Engineer: What surface does this nanobody cover on its target, the DUF4160 domain-containing protein from Desulfovibrionaceae?

The target is: MGTIKRFGKVRLAVFGGEHGRAHFHLAGPGFQCSLDLETLEMLASDAPPAVLRQVREWARANHDVIMAAWEEWNE

The starting nanobody is: QVQLVESGGGLVQPGGSLRLSCAASRSLSDLKLIGWYRQAPGKERESVASHIRGRSTYYADSVKGRFTISRDNAKNTVYLQMNSLKPEDTAVYYCTTLMRGRPDQSWGQGTQVTVSS

Computed backbone of the complex, before any changes:
Amino acid sequence: MGTIKRFGKVRLAVFGGEHGRAHFHLAGPGFQCSLDLETLEMLASDAPPAVLRQVREWARANHDVIMAAWEEWNE
Amino acid sequence: QVQLVESGGGLVQPGGSLRLSCAASRSLSDLKLIGWYRQAPGKERESVASHIRGRSTYYADSVKGRFTISRDNAKNTVYLQMNSLKPEDTAVYYCTTLMRGRPDQSWGQGTQVTVSS
């Protein structure tokens, strides 16, 4: 549970008490969504395309940190 | 706070091999994640290989089949065996860790790996 990375006013977070495939959340001005950690596909809601590109690039480079957070709080 | 000390970087020819070591100041069993990142000039730091507690070993797609992470728990040391090295592997390699229950990563000083003719 908690913020893993900030992209300006957008934050990437992993929550506790969740089920299913590992995933993470983005929250920013006027939007929030969730992405699958393995595929980086959007599971719910929407986000600006430029934000998605930036977040996906970072998440690919930092997959292990996001997964470690998922495991700590959800497994 | 965990202290991490890397060693083993250097200059190698394409196709060559190199082994990096990272000694941790704490038992590896206290660590949520321990592994290797790299940063090439002009690029963002990226994960290469990690042991994640409770999971299989993580490898970036670009290094799968060529790099192997391993550990010696008695020495609190993690290793990165790098085979079939390519010029694209040139980077500063950093050991990194997360302690259980802590959000902040600790980092070593980095060791330069250069793959060139």
């Amino acid at each position: 549970m908690g913020t893993i990375k900030r992209f300006g006013k957008v934050r990437l977070a992993v929550f506790g008490g969740e089920h299913g495939r590992a995933h993470f959340h983005l929250a920013g001005p006027g939007f929030q969504c969730s992405l699958d950690l393995e595929t980086l596909e959007m599971l719910a809601s929407d986000a600006p395309p430029a934000v998605l590109r930036q977040v996906r690039e970072w998440a690919r480079a930092n997959h292990d940190v996001i997964m470690a957070a998922w495991e700590e709080w959800n497994e | 706070q965990v202290q991490l000390v890397e060693s083993g970087g250097g200059l190698v020819q394409p196709g060559g091999s190199l082994r990096l070591s990272c000694a941790a100041s704490r038992s590896l069993s206290d660590l949520k994640l321990i592994g290797w990142y790299r940063q090439a000039p002009g690029k963002e730091r990226e994960s290469v290989a990690s042991h994640i507690r409770g999971r299989s070993t993580y490898y970036a797609d670009s290094v799968k089949g060529r790099f192997t992470i391993s550990r010696d728990n008695a020495k609190n040391t993690v290793y990165l065996q790098m085979n079939s090295l390519k010029p694209e592997d040139t980077a500063v390699y950093y050991c990194t860790t997360l302690m259980r229950g802590r959000p902040d990563q600790s980092w070593g000083q980095g060791t330069q790996v250069t793959v060139s003719s």

Analyst: It covers a mostly helical patch of acidic and small nonpolar residues, roughly target Arg60 to Trp73. All structures and binding effects here are computed, not measured. Numbering is sequential along each chain, with no antibody scheme.

Engineer: Would K32I with Y58H damage the interface?

Analyst: Yes, binding is predicted to suffer. Binder Lys32 normally forms a salt bridge with target Glu71, and binder Tyr58 rests against target His63 and Asp64. Losing the charge or shrinking the ring could matter, but the mutant has no reliable pose to check.

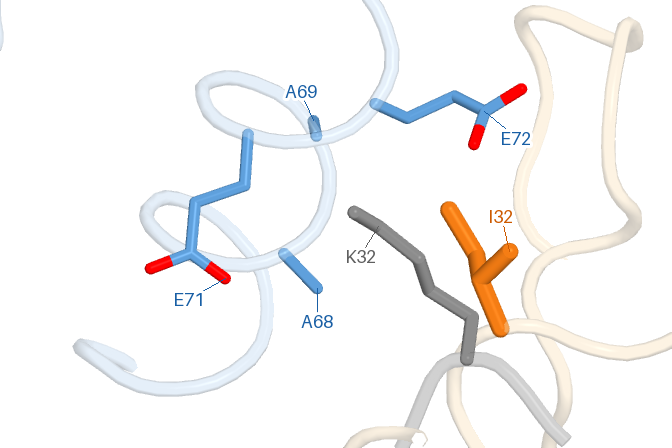
K32I near target Ala68, Glu71 and Glu72, with the old side chain gray, the new one orange and target residues blue. The close-ups each come from a single predicted structure, whose polar contacts are dashed; some don't hold up in repeat predictions, and the text doesn't count them.

Engineer: How does L33R with R102K compare with the starting design?

Analyst: Its predicted affinity falls short. Binder Leu33, in CDR1, lies against target Asp64, Val65 and Ala68, while binder Arg102 has no steady partner. A long, charged arginine may suit that partly nonpolar spot poorly, though the new contacts are uncertain.

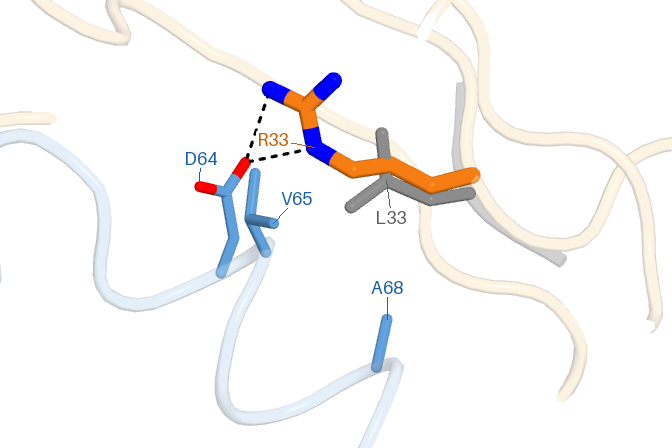
L33R beside target Asp64, Val65 and Ala68.

Engineer: Describe the effect of Y58W, R100Y and G101N.

Analyst: Decline, as modelled. Tryptophan enlarges the ring facing target His63 and Asp64, and asparagine may constrain CDR3 where the backbone of binder Gly101 hydrogen-bonds to target Glu72. Without a dependable pose, the cause stays open.

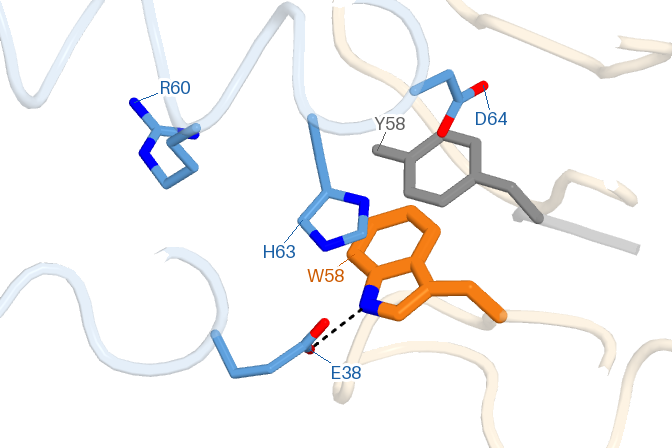
Y58W near target Arg60, His63 and Asp64.

Engineer: Do I52R, R55K and L98R harm the interface?

Analyst: Yes, weaker binding is expected. Binder Ile52 covers target Asp64, Met67 and Ala68, binder Arg55 pairs with target Glu75, and binder Leu98 grazes target Val65. Two new charges near nonpolar surface may be costly, but the mutant cannot be placed confidently.

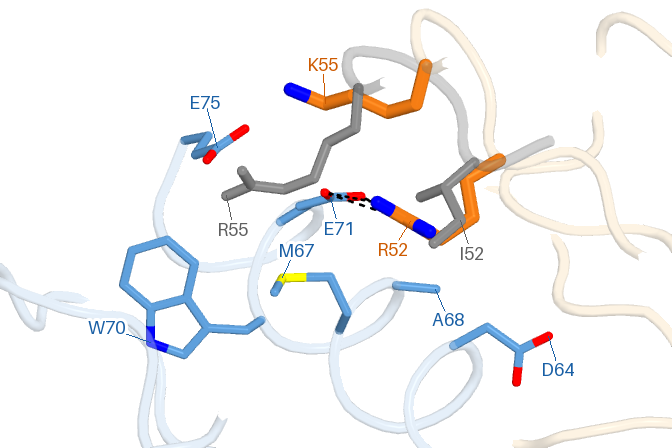
I52R and R55K near target Asp64, Met67, Ala68 and Glu75.

Engineer: How does S56G with R102Y measure up?

Analyst: It is predicted to outperform the start and becomes the current lead. The contacts don't explain why: neither position holds the target steadily before or after, and binder Arg55 loses its salt bridge to target Glu75.

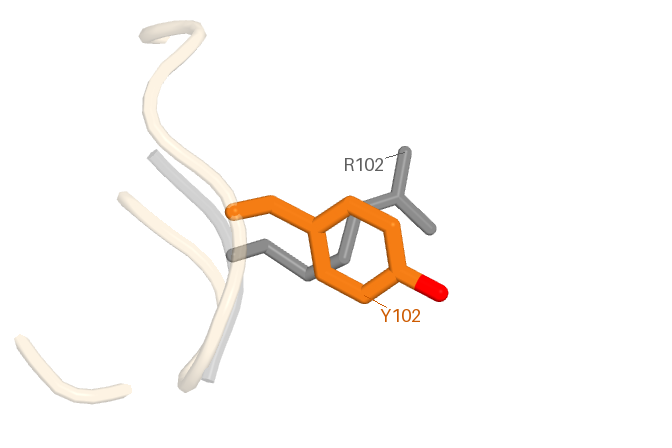
R102Y, with no target residue close enough to be drawn.

Engineer: Briefly, what follows from L33Y with D104S?

Analyst: A steep predicted decline. Binder Asp104 has no stable contact, whereas tyrosine replacing binder Leu33 may fit poorly against target Val65 and Ala68. That is inference, since no trustworthy pose emerges.

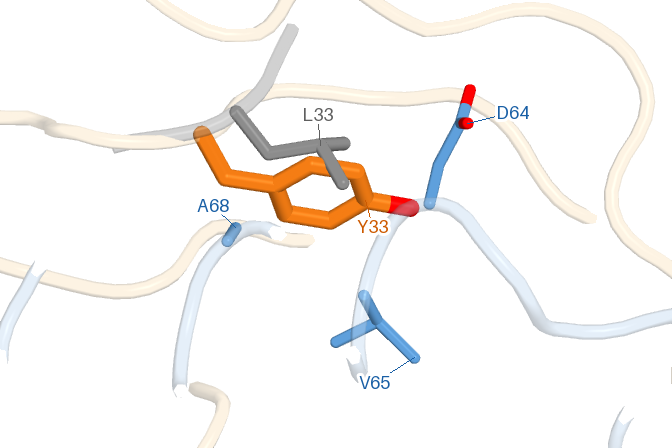
L33Y beside target Asp64, Val65 and Ala68.

Engineer: Would S50D, I52N and R55N damage binding?

Analyst: Yes, severely, by prediction, and the placement becomes uncertain. Binder Ser50 hydrogen-bonds to target Asp64, which an aspartate would probably repel. The asparagines also remove nonpolar cover from target Met67 and the charge that now pairs with target Glu38.

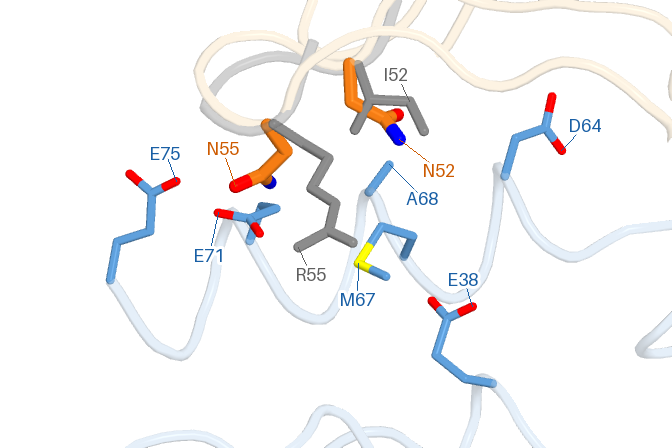
R55N and I52N laid onto the earlier pose, near target Glu38, Asp64, Met67 and Glu71.

Engineer: How does the L98I, P103T and D104P mutant compare with the current lead?

Analyst: It far outperforms it in predicted affinity, and all three mutations carry forward. Binder Ile98 meets target Val65 as leucine did, and the other two positions still make no steady contact. Yet binder Tyr102 gains contact with target Ile4 and a hydrogen bond to the backbone of target Val65, while binder Lys32 settles against target Glu71. Moving the proline plausibly reshapes CDR3 to seat the tyrosine.

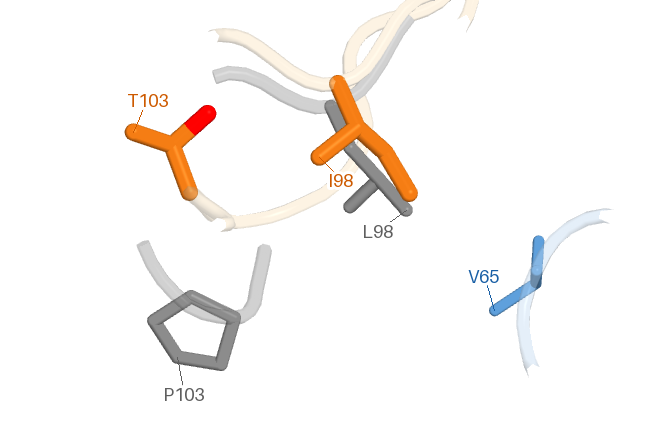
L98I and P103T, shown with target Val65.

Engineer: Sum up Y102I with Q105M.

Analyst: A large expected loss. Binder Tyr102 spans target Ile4, Ala68, Ala69, Glu72 and Trp73, while binder Gln105 only brushes target Val65. Isoleucine lacks both the broad ring and its hydroxyl, a plausible cause, although the new arrangement is unresolved.

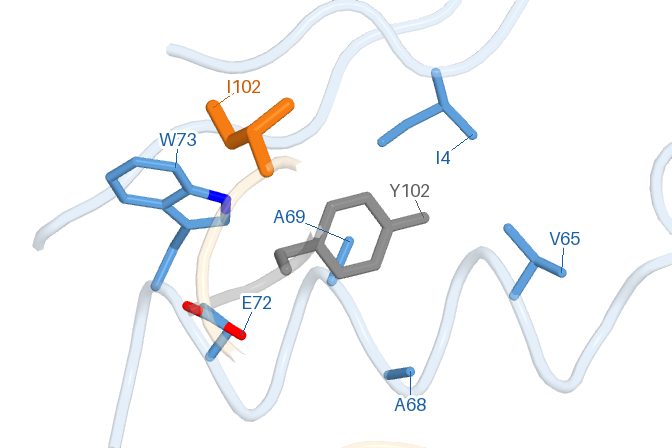
Y102I among target Ile4, Val65, Ala69 and Trp73.

Engineer: Do S50I, G101D and Y102K hurt the interface?

Analyst: Yes, modelled binding suffers greatly, leaving no convincing pose. The mutant gives up the serine hydroxyl facing target Asp64 and the tyrosine ring, and adds an acid where the binder meets target Glu72. Any of these could contribute.

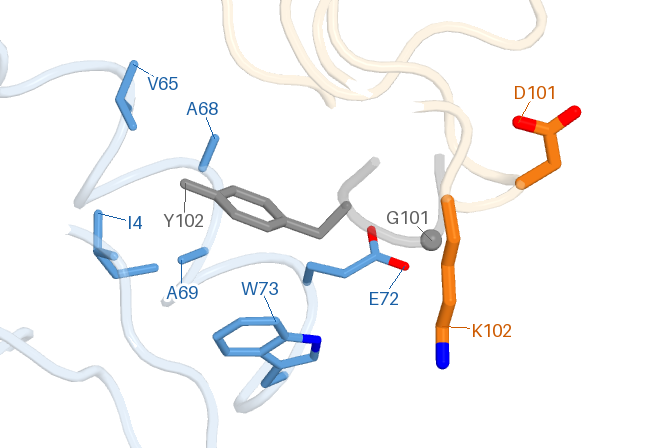
Y102K and G101D laid onto the earlier pose, near target Ile4, Val65, Glu72 and Trp73.

Engineer: Where does K32A with T57I stand against the current lead?

Analyst: It comes out ahead in the predictions and takes over as the current lead. Binder Ala32 still touches target Glu72, and binder Arg100 picks up the salt bridge the lysine had there. Binder Arg55 gains a bridge to target Glu38, and binder Tyr58 reaches target Met67. Binder position 57 has no steady contact either way, so the benefit may come from other side chains settling.

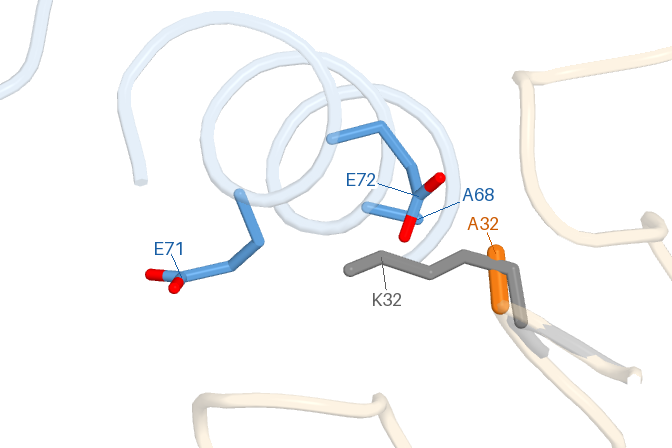
K32A beside target Ala68, Glu71 and Glu72.

Engineer: What is the short verdict on L33Y, I52R and Y102S?

Analyst: A sharp computed decline. Binder Tyr33 keeps leucine's partners, and binder Arg52 adds salt bridges to target Asp64 and Glu71. But binder Ser102 reaches only target Trp73, the pose shifts, and binder Tyr37 lets go of target Asp64. Extra charge pairs apparently cannot make up for the lost fit.

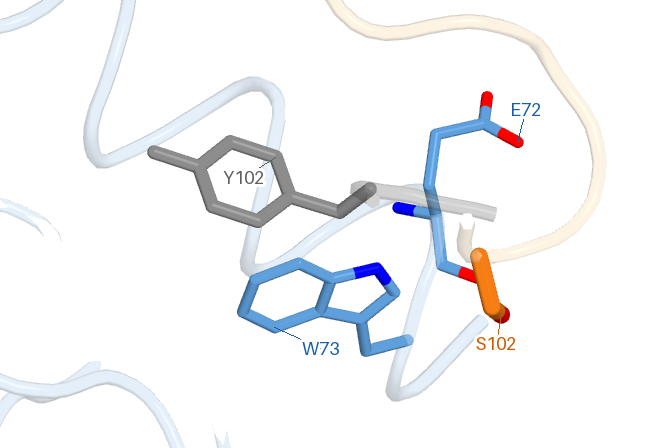
Y102S near target Glu72 and Trp73, with the old binder laid onto the new pose.

Engineer: Would S50G with R55M weaken the interface?

Analyst: Yes, binding is predicted to suffer badly. Glycine has no hydroxyl for target Asp64, and methionine cannot reproduce the salt bridges from binder Arg55 to target Glu38 and Glu71. Both losses may matter, though the mutant's own contacts are unclear.

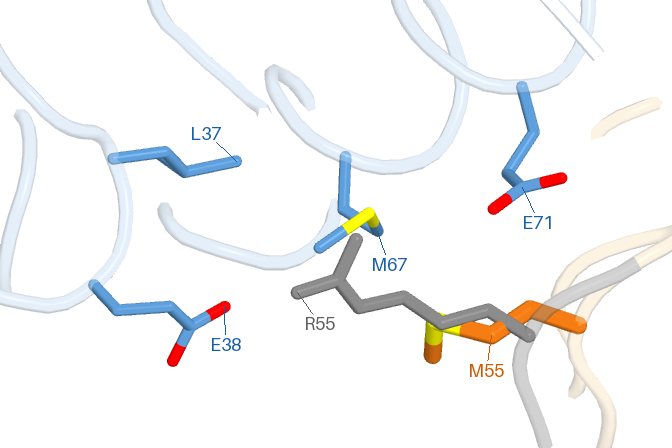
R55M near target Leu37, Glu38, Met67 and Glu71.

Engineer: How does L33F with R100G compare?

Analyst: Its expected affinity falls far short of the current lead's. Binder Phe33 touches the same residues as leucine, but binder Gly100 cannot form the salt bridge to target Glu72. Binder Arg53 pairs there instead, while binder Tyr102 stops nestling against target Val65 and Glu72, and binder Tyr58 leaves target Met67. A looser CDR3 or the bulkier ring could be responsible.

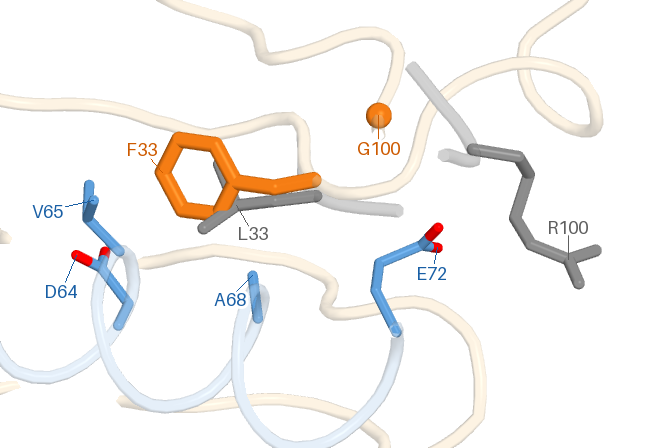
L33F and R100G near target Asp64, Val65, Ala68 and Glu72.

Engineer: In brief, what do A32K and G56S do?

Analyst: They bring a large predicted drop. Both restore starting residues: binder Lys32 touches target Ala68 as well as Glu72, and binder Ser56 gains a hydrogen bond to target Glu71. However, binder Arg55 loses both salt bridges, which may outweigh those additions.

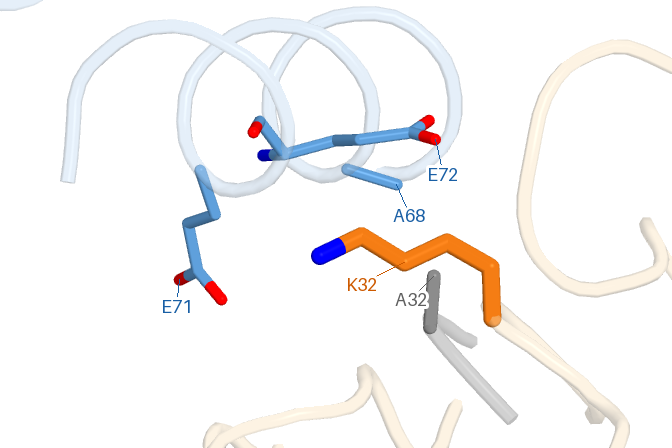
A32K beside target Ala68, Glu71 and Glu72.

Engineer: Do S50Y, G54Y and Y102H damage the interface?

Analyst: Yes, heavily, according to the predictions. Tyrosines replacing small CDR2 residues may crowd target Asp64 and Glu71, and histidine may not reach the backbone of target Val65 as binder Tyr102 does. The pose is too uncertain to tell.

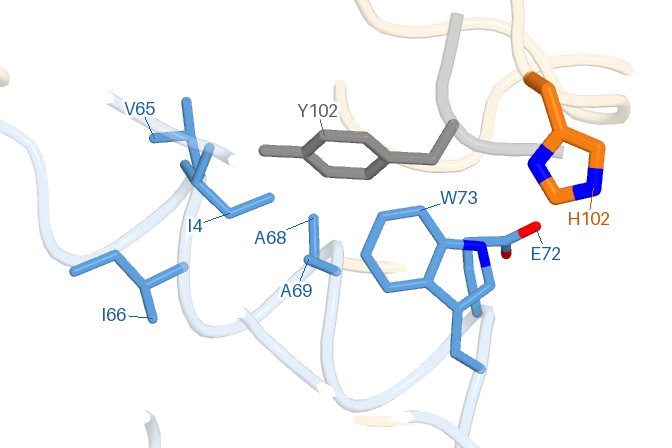
Y102H laid onto the earlier pose, among target Ile4, Val65, Ala69 and Trp73.

Engineer: Which design is best overall?

Analyst: The current lead, carrying K32A, S56G, T57I, L98I, R102Y, P103T and D104P, has a confidently modelled interface and is predicted to bind far better than the start.

Its sequence is: QVQLVESGGGLVQPGGSLRLSCAASRSLSDLALIGWYRQAPGKERESVASHIRGRGIYYADSVKGRFTISRDNAKNTVYLQMNSLKPEDTAVYYCTTIMRGYTPQSWGQGTQVTVSS

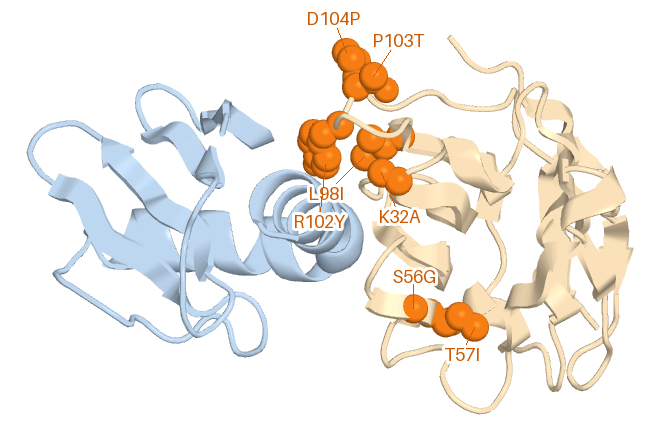
The final complex, with the target pale blue, the binder pale orange and side chains that differ from the start as orange spheres.

Engineer: So what does this target want from a binder?

Analyst: Every mutant combines mutations, so individual roles are inferred. The predictions favor hydrogen bonds around target Asp64, from binder Tyr37, Ser47 and a small Ser50. They favor aliphatic side chains, binder Leu33, Ile52 and Ile98, over target Val65, Met67 and Ala68. Binder Arg55 and Arg100 supply positive charge for target Glu38, Glu71 and Glu72. Binder Tyr102 offers a ring for target Ile4 and Trp73 and a hydrogen bond to target Val65, apparently helped by the binder's Gly101, Thr103 and Pro104. Small residues seem preferable at binder positions 32 and 56.

The predictions disfavor mutants that put rings or charge at binder position 33, make position 52 polar, or replace Ser50, Arg55 or Tyr102, even when new contacts appear in exchange.